Researcher: The target is a VOC domain-containing protein from Sphingomonadales: MQVKGISWVGVGTDAFQPTLDFFTTVLGLETKIVDPRGVAMLTVGDGQILELFGPGTGGRALTSPPVIAFEVDDVCAAHAELIAKGVEVIGDIGTWNGFEWLYFRGPDDHIYAVKKTPPPGWEETA

The starting antibody Fv, numbered sequentially along its heavy (H:) and light (L:) chains, is: VH: QVQLKQSGPGLVQPSQSLSITCTVSGFTSFKYQVHWVRQSPGKGLEWLGLIESGGKTRYSPAFISRLSISEDNSKSQVFFKMNSLQADDTAIYFCARKEPDPPLPNSDYWGQGTSVTVSS VL: DIVMTQSQKFMSTTVGDRVSITCKASQNVYLYLAWYQQKPGQSPKLLIYSALFRQTGVPDRFTGSGSGTDFTLTISNMQSEDLADYFCQQYNHYSPRTFGGGTKLEIK

A model of the two together, with the target as the first chain:
């Protein structure tokens, strides 16, 4: 696989609304999706995504500590390569709204991901 | 714990429509897919299509002309409708929910099935 | 469509034996292959995902192997509760999902 950069960070918190308010009002980040069940997707920089996970969401425990996703062109190929190299993958390839991702465990016992981001405009079909 | 419950008719006349409602409870992710699969003695298991959270659908090419999948998020319901049923559409119809994010790797939640007979 | 072929429709075995069920795809599906168990009157139950990995709660005696076009589900130390139909399913991201015809496991 060829890593093209860091495209996504997942952050779990028990203080969902105060943290979301901090990101938007203090850091000036733009929200793209806010789910009332306690998940938000914010854009950072040149279209990188910060995703915030509150209590009771599937991502809350996964992203404590925060999870960094590395952008790749082919998540399927990255999946096979990680397995061949003996890396512990976590779950299966996830897909949603043109996104593809795979979580894996590093040698430090932390969780990381590889991800493919769809072309700009993905939020209009969400 | 995620649970799927199906409702709908068991007997359908030829050329009529089949409608099944799949009600979902206990879910933990806003990112999901609900798949529809049928099972018949002659054709085995067949994937019919899916709806992704947000309303985006994909249909098997064999069924795309007569299949419609929709959702009502306020009621946690997914609706399956297939038109122009014929005798070879007699099968057990299943809904299945996939949640792509951990902590449940490759989640696998199935409804109980809806047995549908198309009388000749 | 990607055709999934399970060449053995029926397999007879005894408790304690090692059983291997094969599945062949008509084109490369990489690791996107699942194995399902189904008992009479029940919904399918996922055993193996991504060709290689056991779903939560599946006993260690079930193992998946293979990639690309040739896949195997192996049951070591066969138990009486393993009497069921077994289906492979490919879920390649860019293709309609398709199932194999199934293999019925019988204990004698």

Modeller: Every structure and outcome here is computed, with no laboratory measurement behind it.

Researcher: Following H:Pro105Asn and L:Leu52Asp, how does binding compare with the start?

Modeller: It is predicted to be worse, so the start remains the working design. H:Asn105 trades proline's contact with target Gly91 for a hydrogen bond to Asp92's backbone (unprefixed residues are the target's). L:Asp52 makes no steady contact. Elsewhere, L:His93 loses its bond to Glu100, which may offset the gain.

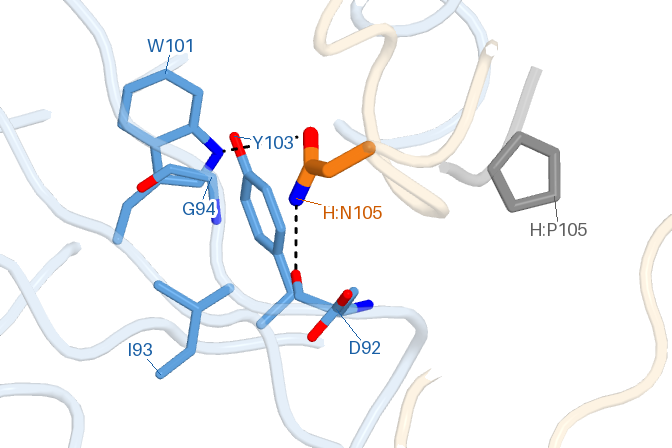
H:Pro105Asn near Asp92 and Ile93, with the old side chain gray, the new orange and target residues blue. Each close-up shows one of several predicted models, with close polar atoms joined by dashes; a bond that most other predictions lack is treated as absent in the text.

Researcher: Do L:Ser50Arg and L:Tyr91Thr compromise recognition?

Modeller: Yes, severely in the prediction, and both are dropped. The original residues each hydrogen-bond to Asp92. Arginine adds a salt bridge there and reaches His79, but threonine loses contact. An attractive charge pair evidently cannot rescue this combination.

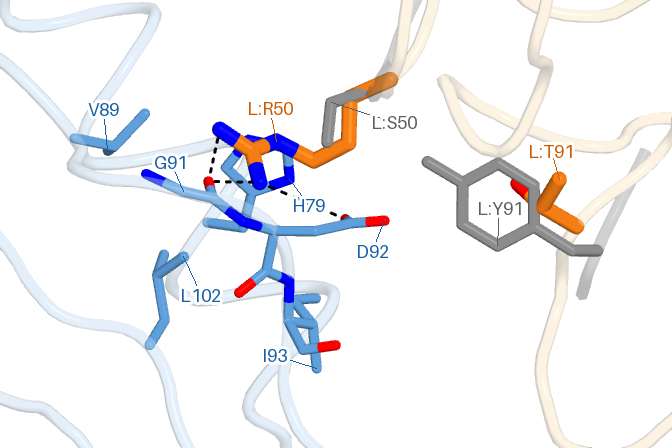
L:Ser50Arg and L:Tyr91Thr with His79, Gly91 and Asp92.

Researcher: Are H:Glu52Asp and L:Ser50Pro beneficial, detrimental or neutral?

Modeller: Strongly detrimental, as modelled, so neither stays. In CDR-H2, the shorter acid preserves the contacts with Trp96 and Asn97, although neighbouring H:Ser53 loses its backbone bond to Trp96. Proline in CDR-L2 lacks serine's hydroxyl and forfeits the Asp92 bond.

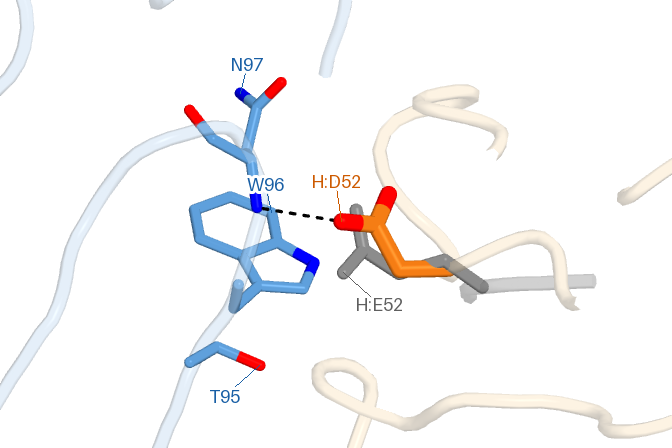
H:Glu52Asp beside Trp96 and Asn97.

Researcher: How does binding compare after H:Pro103His and L:Tyr49Glu?

Modeller: It is predicted to be far worse, with no reliable pose, and both are discarded. Originally, H:Pro103 touches Gly58 and framework L:Tyr49 lies against Gly91 and Asp92. Glutamate might repel Asp92, but that is inference.

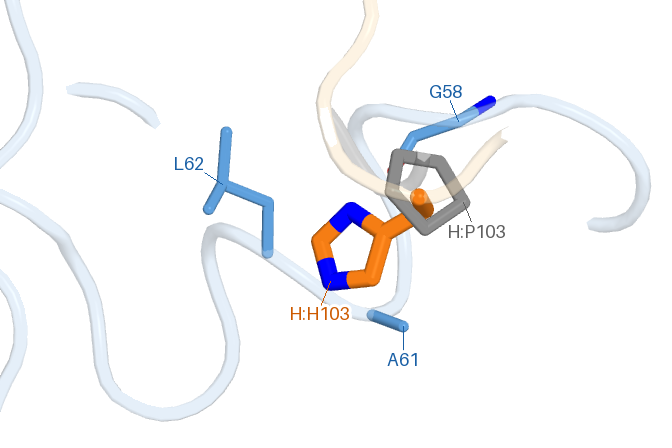
H:Pro103His near Gly58 and Leu62.

Researcher: Does recognition suffer with H:Phe30Gly and H:Pro103Thr?

Modeller: Yes, greatly in the model, which cannot place the binder confidently. Both are dropped. In CDR-H1, H:Phe30 covers Asp35, Val39, Met41 and Trp96, a largely hydrophobic patch that glycine cannot fill. Replacing proline may also loosen CDR-H3.

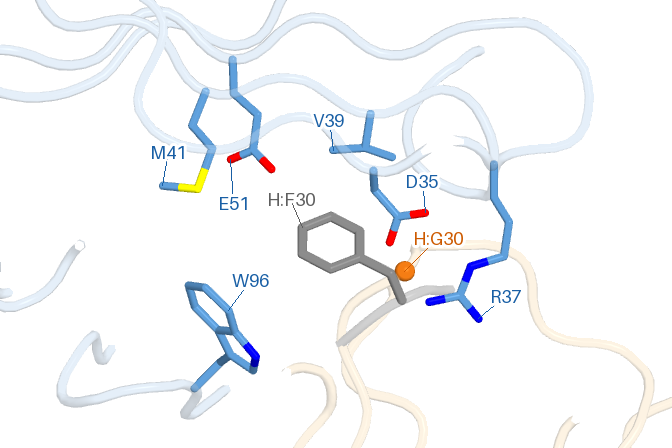
H:Phe30Gly with Val39, Met41 and Trp96.

Researcher: Which label fits H:Pro102Tyr with L:Tyr49Arg?

Modeller: Strongly detrimental, by prediction, with an uncertain pose, so neither is kept. H:Pro102 nestles against Leu62, Ile90 and Tyr103, where tyrosine may be too bulky. Both charges at L:49 have now fared badly, perhaps for want of the ring, though neither appears alone.

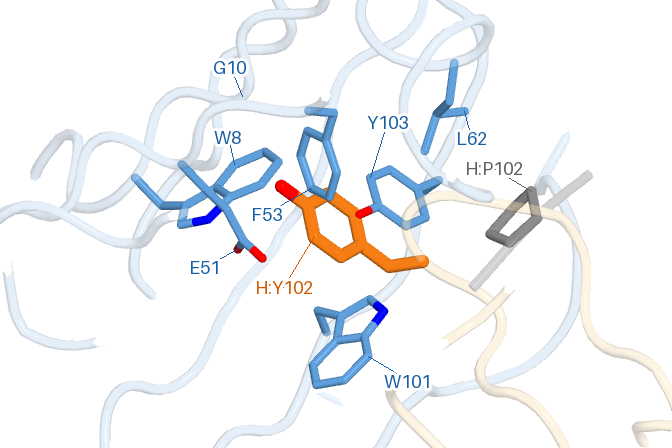
H:Pro102Tyr overlaid on the earlier pose, near Leu62, Trp101 and Tyr103.

Researcher: Where do H:Tyr32Pro and L:Tyr30Ile leave binding?

Modeller: Far weaker, the model predicts, without a dependable pose, and both are set aside. H:Tyr32 only grazes Trp96 and L:Tyr30 has no steady partner, so contacts don't explain this. Proline might distort CDR-H1.

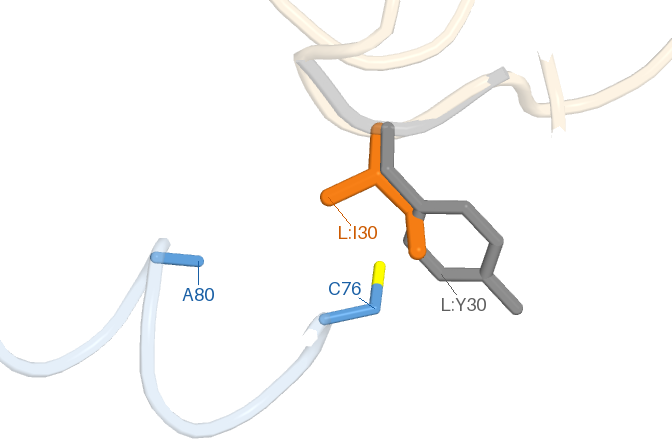
L:Tyr30Ile overlaid on the earlier pose, near Cys76 and Ala80.

Researcher: Do H:Lys31Tyr and L:Tyr30Arg compromise recognition?

Modeller: No, predicted recognition improves, and both enter the working design. Lysine forms a salt bridge with Glu51 and touches Trp96. Tyrosine hydrogen-bonds to Glu51 instead, and its contacts spread across Met41, Trp96 and Trp101, plausibly suiting an acid among hydrophobic neighbours. L:Arg30 newly reaches Cys76, so either mutation could contribute.

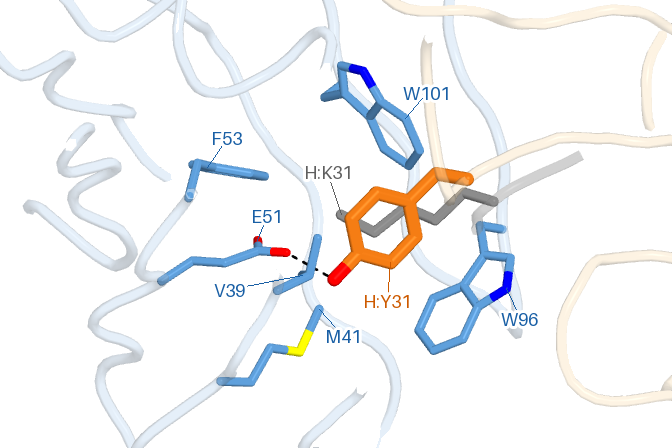
H:Lys31Tyr among Met41, Glu51, Trp96 and Trp101.

Researcher: How would you label H:Ser53Thr with H:Pro100Phe?

Modeller: Beneficial in the prediction, and both carry forward. Threonine retains serine's backbone bond to Trp96, though not its side-chain bond. In CDR-H3, phenylalanine meets Gly94 and Trp101 as proline does. Its broader ring may cover them better, but the contacts show no clear gain.

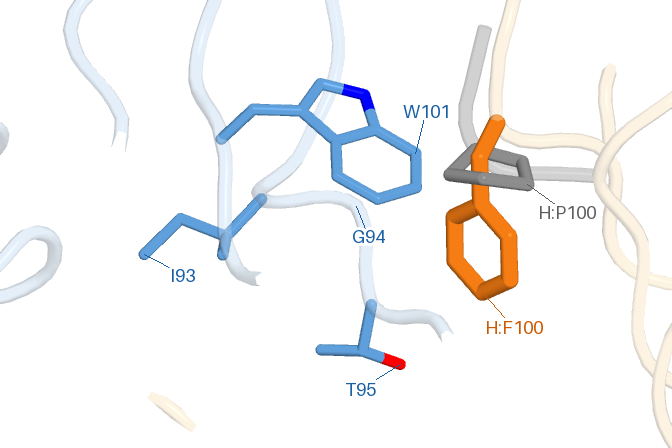
H:Pro100Phe beside Gly94 and Trp101.

Researcher: Following H:Asp101Asn and H:Pro102Thr, how does binding compare?

Modeller: It is predicted to be better, and both join the working design. The aspartate by now only brushes Gly58 and Gly59. Asparagine hydrogen-bonds to Trp101 and Tyr103, while its backbone pairs with Gly59. A neutral amide may suit these aromatics better than a charge. H:Thr102 gives up proline's Tyr103 contact, and H:Phe30 gains a backbone bond to Thr57.

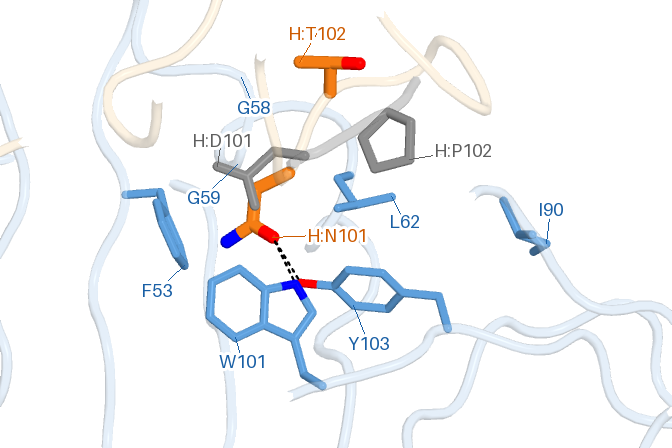
H:Asp101Asn and H:Pro102Thr with Gly59, Trp101 and Tyr103.

Researcher: Is recognition compromised by H:Phe100Asp and L:Phe53Ser?

Modeller: Yes, heavily, as computed, so neither stays. Aspartate keeps Gly94 but loses Trp101, and serine in CDR-L2 loses Ile83. Both replace hydrophobic contact with a small polar group. CDR-H1 also loses its backbone bonds to Thr57 and Gly58.

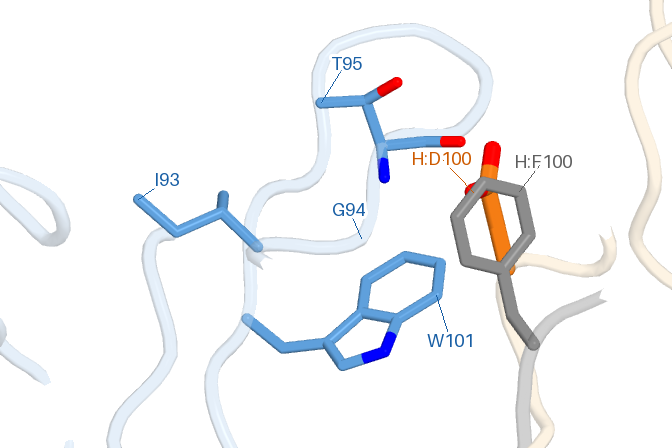
H:Phe100Asp near Gly94 and Trp101.

Researcher: What label do L:Leu31Met and L:Phe53Ile earn?

Modeller: Neutral, by prediction, leaving the working design unchanged. Methionine gives up leucine's Ala80 contact and skims Cys76. Isoleucine still meets Ile83, suggesting that L:53 needs hydrophobic character more than a ring.

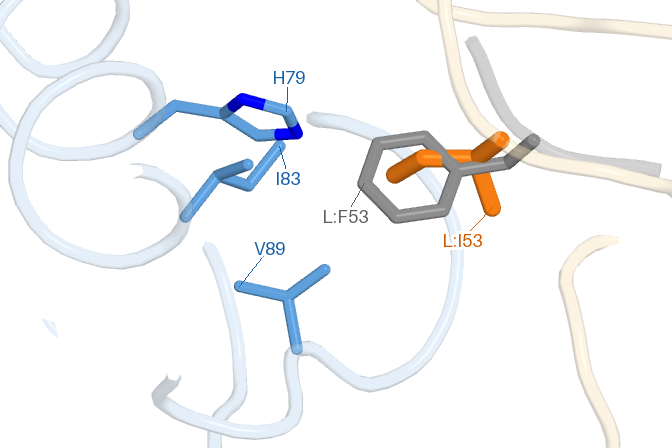
L:Phe53Ile beside His79, Ile83 and Val89.

Researcher: How does binding fare with H:Thr28Ser and H:Glu52Lys?

Modeller: Far worse in the model, with no trustworthy pose, and both are dropped. H:Thr28 bonds to Gly58 through its backbone, which serine could also do. H:Glu52 rests against Trp96 and bonds to Asn97's backbone, so charge reversal there seems the likelier cause.

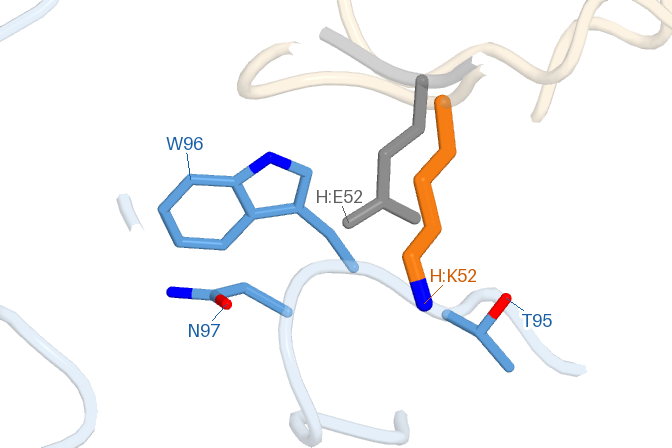
H:Glu52Lys overlaid on the earlier pose, beside Trp96 and Asn97.

Researcher: Do L:Phe53Asp and L:Tyr91Ile compromise recognition?

Modeller: Yes, the predicted loss is large, and neither is kept. Aspartate exchanges the Ile83 contact for a hydrogen bond to His79. In CDR-L3, isoleucine cannot make tyrosine's hydrogen bond and scarcely reaches Asp92. Both losses echo earlier rounds.

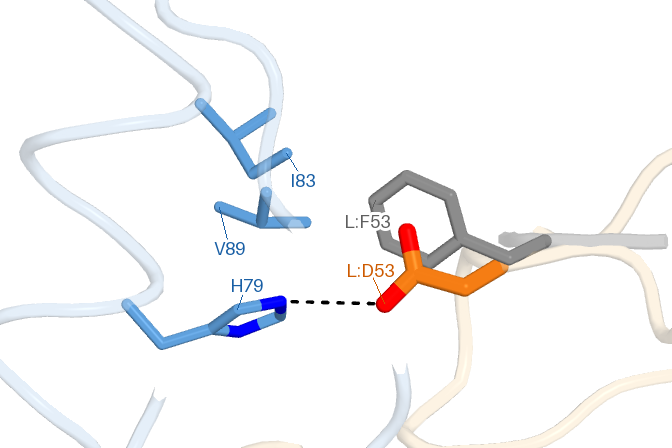
L:Phe53Asp with His79 and Ile83.

Researcher: Are H:Tyr31Phe and L:Tyr94Phe beneficial, detrimental or neutral?

Modeller: Strongly detrimental, as predicted, so both tyrosines remain. H:Phe31 still touches Glu51 and Trp96 but cannot hydrogen-bond to the acid, and H:Phe30 loses Thr57. L:94 loses only a faint Glu100 contact, so the heavy-chain hydroxyl probably matters more.

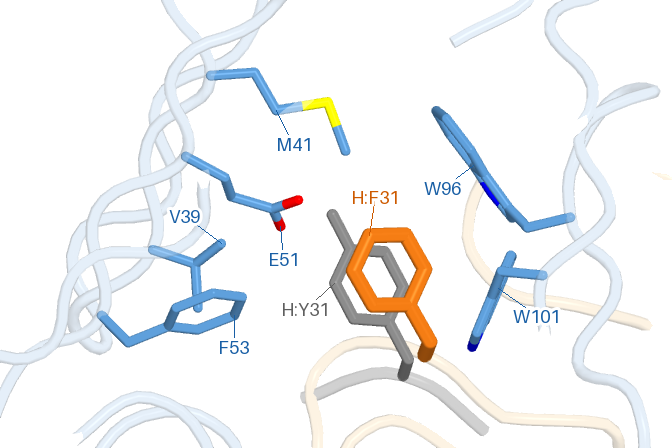
H:Tyr31Phe near Met41, Glu51 and Trp96.

Researcher: Following L:Leu31Ile and L:His93Pro, how does binding compare?

Modeller: It is predicted to be comparable, and the working design stands. Isoleucine shifts from Ala80 to Cys76. Proline keeps histidine's Thr95 contact but loses its Glu100 bond, while L:Tyr94 settles against Glu100, perhaps compensating.

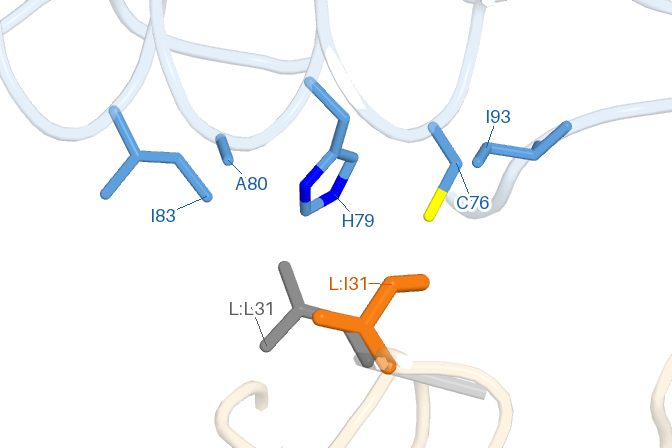
L:Leu31Ile near Cys76 and Ala80.

Researcher: Which design is best overall?

Modeller: The one carrying H:Lys31Tyr, H:Ser53Thr, H:Pro100Phe, H:Asp101Asn, H:Pro102Thr and L:Tyr30Arg. It has a confidently modelled interface and is predicted to bind far better than the start: VH: QVQLKQSGPGLVQPSQSLSITCTVSGFTSFYYQVHWVRQSPGKGLEWLGLIETGGKTRYSPAFISRLSISEDNSKSQVFFKMNSLQADDTAIYFCARKEFNTPLPNSDYWGQGTSVTVSS VL: DIVMTQSQKFMSTTVGDRVSITCKASQNVRLYLAWYQQKPGQSPKLLIYSALFRQTGVPDRFTGSGSGTDFTLTISNMQSEDLADYFCQQYNHYSPRTFGGGTKLEIK

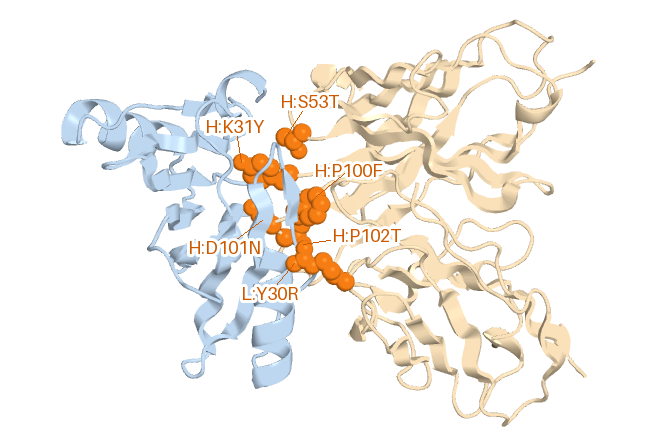
The final complex, target pale blue and binder pale orange, with changed side chains as orange spheres.

Researcher: What does this target want from a binder?

Modeller: Mutations come in pairs, so individual preferences are inferred. The predictions favor aromatic coverage around Val39, Trp96 and Trp101, from H:Phe30, H:Tyr31 and H:Phe100, with the tyrosine hydroxyl meeting Glu51. They favor a neutral amide at H:101 for Trp101 and Tyr103, a compact residue at H:102, and glutamate at H:52 beside Asn97.

Asp92 is best surrounded by L:Tyr49, L:Ser50 and L:Tyr91, and forms a modelled salt bridge with H:Lys98, as Asp74 does with L:Arg30. Ile83 suits a hydrophobic L:53, while L:31 and L:93 allow some variation. The predictions argue against stripping the hydroxyls that meet Glu51 and Asp92, putting small polar residues on hydrophobic patches, or placing a charge at L:49.